Target, a 2-polyprenyl-3-methyl-5-hydroxy-6-methoxy-1,4-benzoquinol methylase from Mycoplasmatota (possibly one domain): MNSSSSTECPCCLAATEPFVLDRLTFHRCPACGFIMKDPSHHPSPEAEQARYDQHQFAPDDGYDRMMEAFLQDSVLPFLSHGSALDFGCGRTGNLIGRLRDQGFAAAGYDPFYAPDPAALSARYDLVTATEVVEHFRDPKTSWRRLFALVAPGGTLSVTTRFIPADFAGWWYRRDLTHLCFYTERALQSVAGRHGFKVIHTDGCNAITFHRD

Starting binder, a nanobody numbered sequentially along its chain: QVQLVESGGGLVQAGGSLRLACIASGRTSDIKTMAWFRQAPGKEREFVAAIRVGDGKTYYGESVKGRFTISRDNAKNTVYLQMNRLKPEDTAVYFCAAFVVIESTARRVRLKIFWGQGTQVTVSS

The site spans a target helix carrying Q72 to F78, the following loop with H81, and nearby strands bearing G153, I199 and H210. In the starting design, which is the first baseline, the binder's CDR1 and CDR2 meet the helix, while framework residues F37 and F47 rest against target I199 and H200. CDR3 reaches from target F78 and H81 to D125, G153 and H210. All structures and binding effects here are computed, and only experiments could confirm them.

## Variant 1

R110Y/I113Y gives much lower predicted affinity. In the baseline, these CDR3 residues lie against target P152 and H210, respectively. With two tyrosines, the binder cannot be placed reliably. The rings may fit poorly, but their effects cannot be separated.

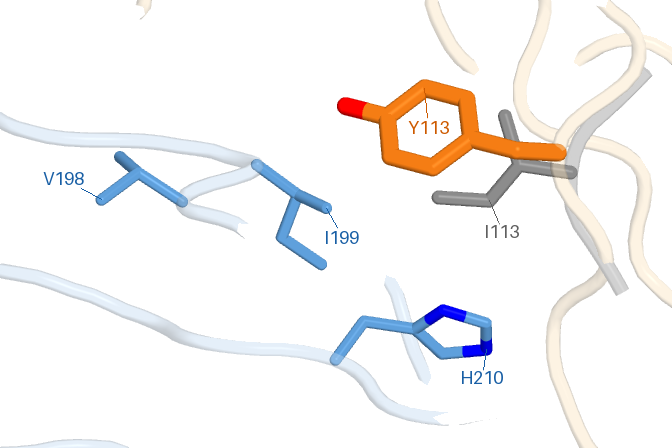
I113Y near target V198, I199 and H210, with the old side chain gray, the new one orange and target residues blue. Throughout, dashed lines are the polar contacts of just the one model drawn; some don't hold up in repeat predictions, and the text doesn't count them.

## Variant 2

K32N/L111F is computed to be strongly unfavorable. Binder K32 in CDR1 only grazes target P77 and S80, whereas L111 in CDR3 contacts F78 and hydrogen bonds through its backbone to G153 and H210. No dependable binding mode emerges, possibly because a phenyl ring disturbs that backbone pairing.

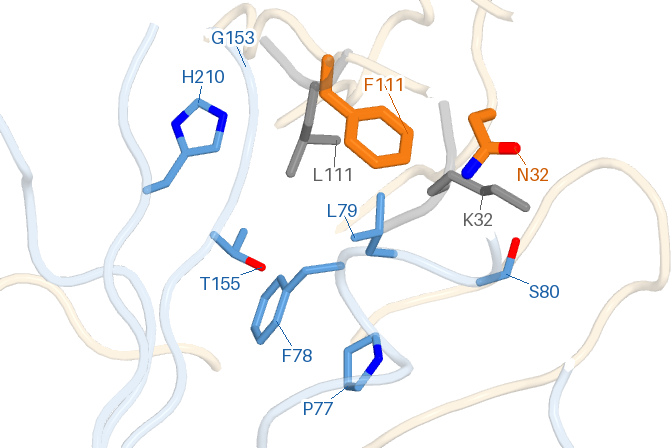
L111F and K32N with target P77, F78, S80, G153 and H210.

## Variant 3

With R52N/F99L, the modelled interaction gets much weaker. R52 in CDR2 hydrogen bonds to the target's L76 backbone and leans on P77, while F99 in CDR3 contacts F78 and I199. Both replacements are smaller and may fall short of these partners, though the binder's position is too uncertain to tell.

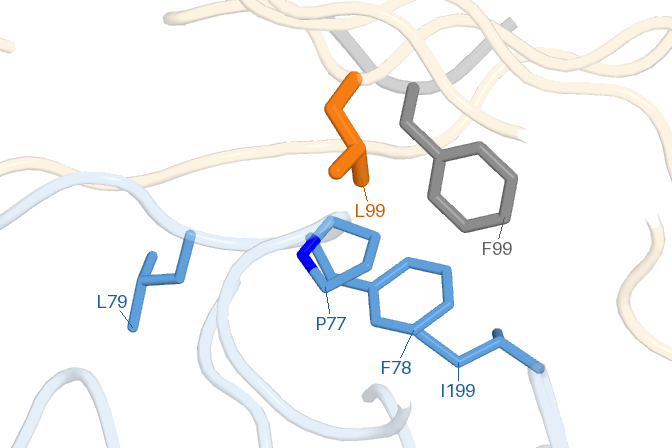
F99L beside target P77, F78, L79 and I199.

## Variant 4

F99L/V109M is expected to hurt badly. Besides replacing the same phenylalanine, it lengthens CDR3 residue V109, which nestles against target L79 and H81 and makes a backbone hydrogen bond to D125. Both new residues are hydrophobic, yet no reliable complex results, suggesting that shape also matters.

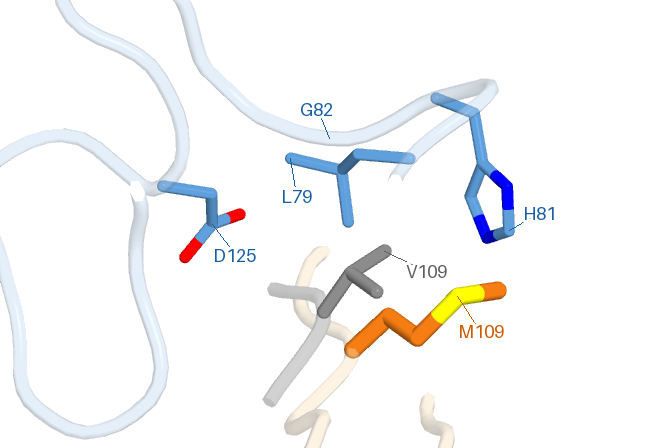
V109M overlaid on the earlier pose, near target L79, H81, G82 and D125.

## Variant 5

S104K/T105V raises predicted affinity and becomes the baseline. In CDR3, S104 previously hydrogen bonded to target H81 and T105 brushed it, but neither replacement keeps a consistent contact. Instead, binder E103 bonds to H81, R108 settles against D125 and V109 meets G82.

Binder R52 and R108 lose their bonds to the L76 and P152 backbones, and V109 leaves L79. The benefit seems indirect, perhaps through loop rearrangement, and cannot be assigned to either mutation.

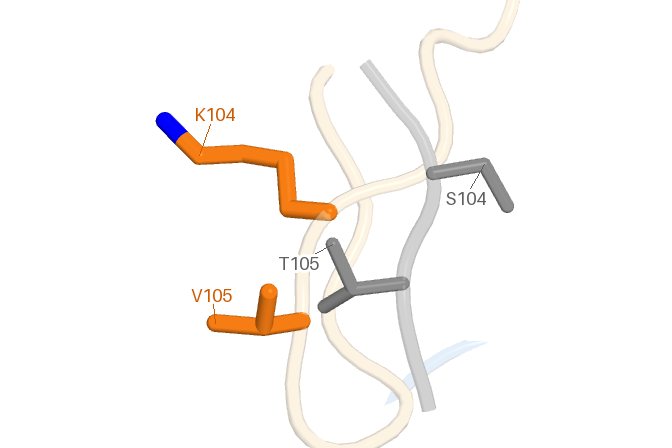
S104K/T105V with the old binder overlaid on the new pose and no target residue close enough to draw.

## Variant 6

Predicted affinity is much lower for V101A. In this baseline, CDR3 residue V101 rests against target H81. Alanine leaves the binding mode unresolved, which suggests that valine's two methyl groups support the loop in this arrangement.

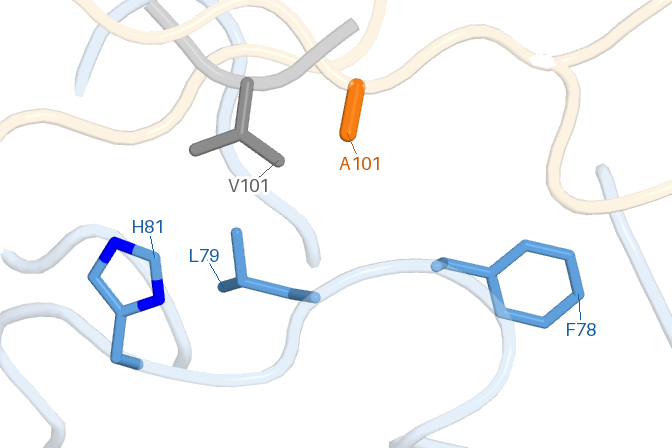
V101A near target F78, L79 and H81.

## Variant 7

A50G/L111H makes the modelled interaction far weaker, with no trustworthy placement. A50 in CDR2 has only marginal contact with target P77, while L111 now sits among F78, L79 and H210. A polar ring may suit that largely nonpolar spot poorly, although glycine could also loosen CDR2.

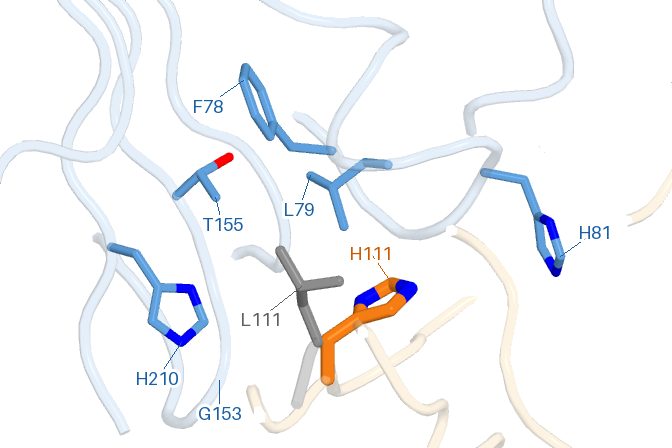
L111H among target F78, L79, H81, G153 and H210.

## Variant 8

F99Y/R110G is computed to be highly unfavorable. Binder F99 contacts target F78, and R110 lies along P152 and G153. The variant adds a hydroxyl beside a hydrophobic partner and makes the backbone next to L111 more flexible. Either could explain why its position becomes uncertain.

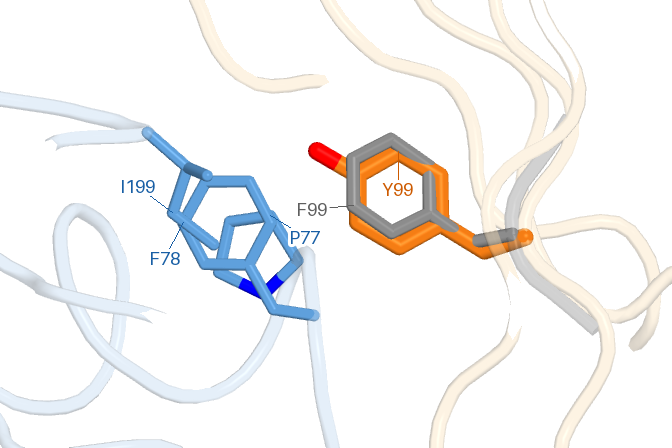
F99Y overlaid on the earlier pose, beside target P77, F78 and I199.

## Variant 9

For F99T/I113A, predicted affinity falls sharply. The original CDR3 side chains cover target F78 and H210, and shrinking both removes nonpolar surface. That may be why no convincing complex is found.

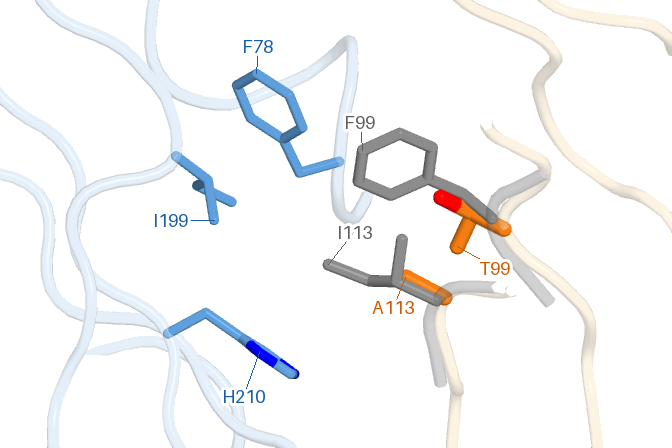
F99T/I113A overlaid on the earlier pose, with target F78, I199 and H210.

## Variant 10

F99P is expected to help and is carried forward. Proline keeps the contact with target F78 while the binder shifts. Binder F47 trades F78 for I199 and T201, and R52 gains a hydrogen bond to the Q72 backbone. The bond from binder T33 to P77 and the contact from E44 to Q188 disappear.

Position 99 therefore need not be aromatic. Proline's constraint on the base of CDR3 may favor the new seating, something the leucine, tyrosine and threonine tried in pairs cannot supply.

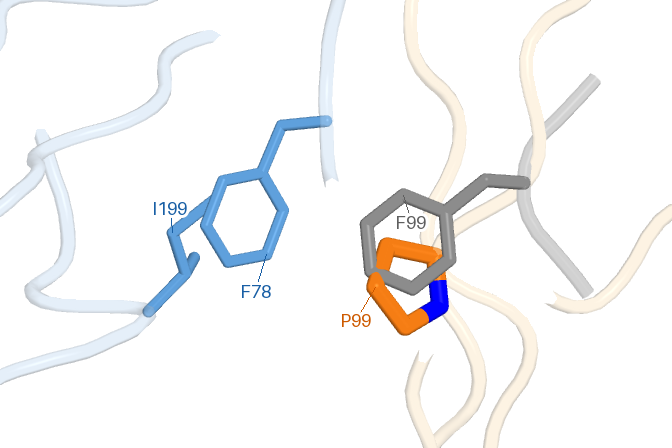
F99P next to target F78 and I199.

## Variant 11

R52N alone weakens the modelled interaction greatly. In the shifted baseline, this CDR2 arginine bonds to the target's Q72 backbone and forms a salt bridge with D73. Short, neutral asparagine cannot provide that bridge, a likely reason the binder has no well-defined placement.

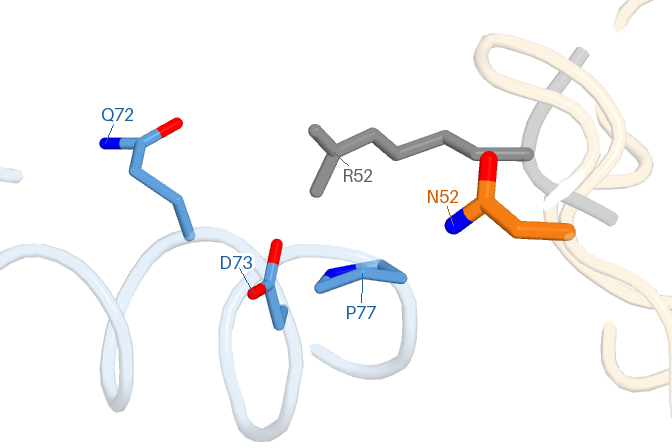
R52N facing target Q72, D73 and P77.

## Variant 12

R110V is computed to be very unfavorable. Binder R110 lies against target G153, whereas valine has no persistent target contact. Arginine's long side chain may cover this surface better, but one lost contact hardly explains so large an effect.

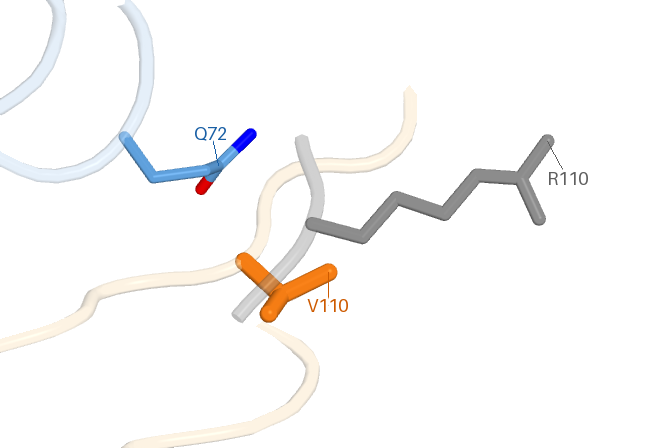
R110V with the old binder overlaid on the new pose, and target Q72.

## Variant 13

Predicted affinity is also far lower with R110Y, which replaces the same G153 contact and leaves the complex ill-defined. Bulk alone evidently does not substitute for arginine. Its flexibility or charge may matter, since tyrosine, valine and glycine all appear in poorly performing variants.

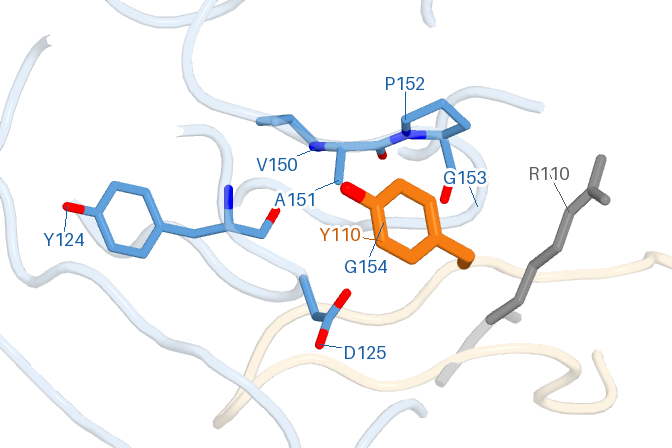
R110Y overlaid on the earlier pose, near target D125, P152 and G153.

## Variant 14

E103Y is expected to hurt substantially. The CDR3 glutamate hydrogen bonds to target H81, while tyrosine finds no lasting partner. Binder E62 also loses contact with target E184, but relieving that like-charge pairing does not compensate. A carboxylate appears to suit the histidine better.

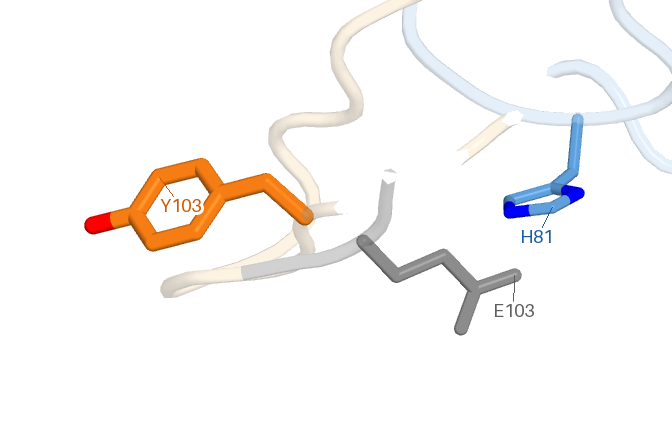
E103Y beside target H81.

## Variant 15

With G54K/V101A, the modelled interaction gets stronger, and this variant becomes the baseline. G54 in CDR2 had no regular target contact, whereas lysine reaches Q72 and hydrogen bonds to it. Position 101 only skims target F78 and L79, both before and after. Binder T33, R108 and V109 gain packing against P77, D125 and L79, respectively.

V101 no longer rests against H81 in the preceding baseline, which may explain why alanine is tolerated here but not in variant 6. The lysine bond is a plausible contributor, but no variant isolates it.

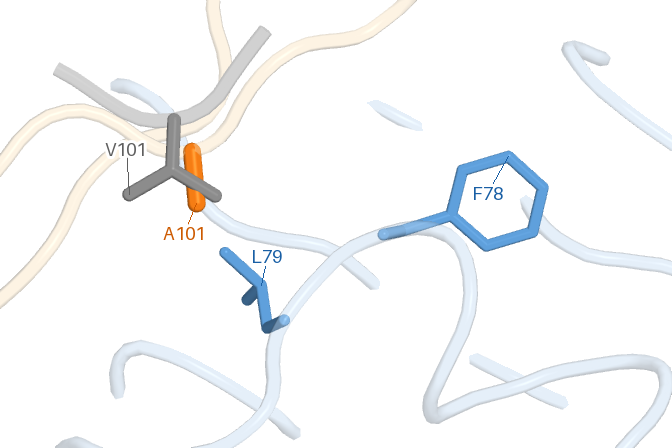
V101A near target F78 and L79.

## Variant 16

K32N leaves predicted affinity essentially unchanged, and the baseline is retained. Both side chains at this CDR1 position contact target P77, while binder Y59 loses its contact with D202. Lysine's charge seems dispensable, which points toward L111F as the problem in variant 2, although the baseline has since changed.

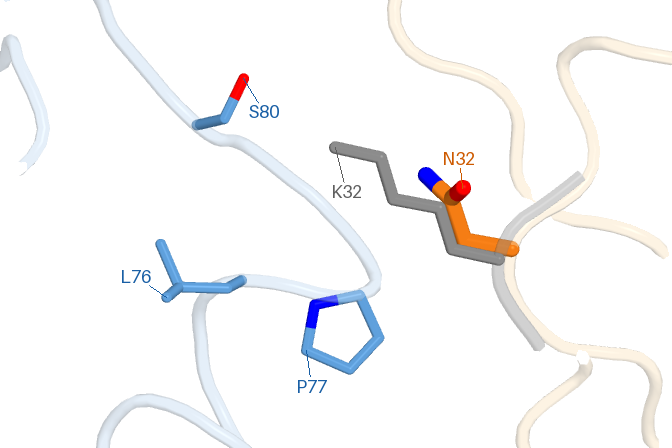
K32N near target L76, P77 and S80.

## Final design and site preferences

The best design is variant 15, which carries G54K/F99P/V101A/S104K/T105V. Its interface is modelled with confidence, and its predicted affinity is much higher than that of the starting binder.

Final sequence: QVQLVESGGGLVQAGGSLRLACIASGRTSDIKTMAWFRQAPGKEREFVAAIRVKDGKTYYGESVKGRFTISRDNAKNTVYLQMNRLKPEDTAVYFCAAPVAIEKVARRVRLKIFWGQGTQVTVSS

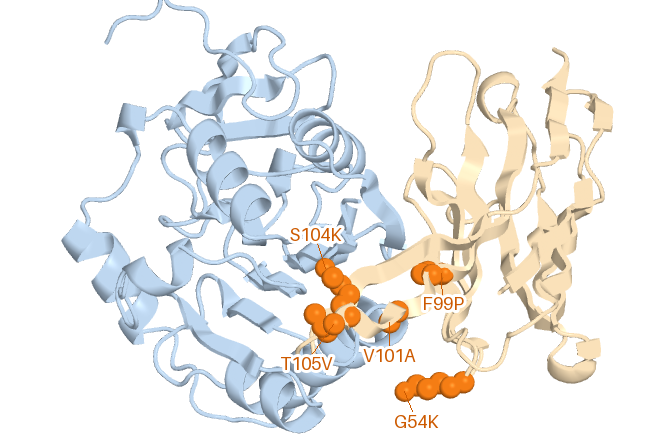
The final complex, with the target pale blue, the binder pale orange and side chains that differ from the start as orange spheres.

The predictions favor long, positively charged CDR2 side chains at target Q72 and D73, especially R52, accompanied by K54 and K57. The hydrophobic surface around target F78, L79 and I199 suits binder P99, V109 and L111, along with framework F37 and F47. L111 also pairs its backbone with target G153, and I113 covers H210. At the polar edge, binder E103 bonds to H81 and R108 forms a salt bridge with D125.

The predictions argue against shortening R52, placing tyrosine at 103 or replacing R110. Rings at 111 and changes at 109 or 113 also look risky, though these appear only in paired mutations. Position 32 accepts lysine or asparagine, while alanine at 101 depends on the surrounding sequence and pose.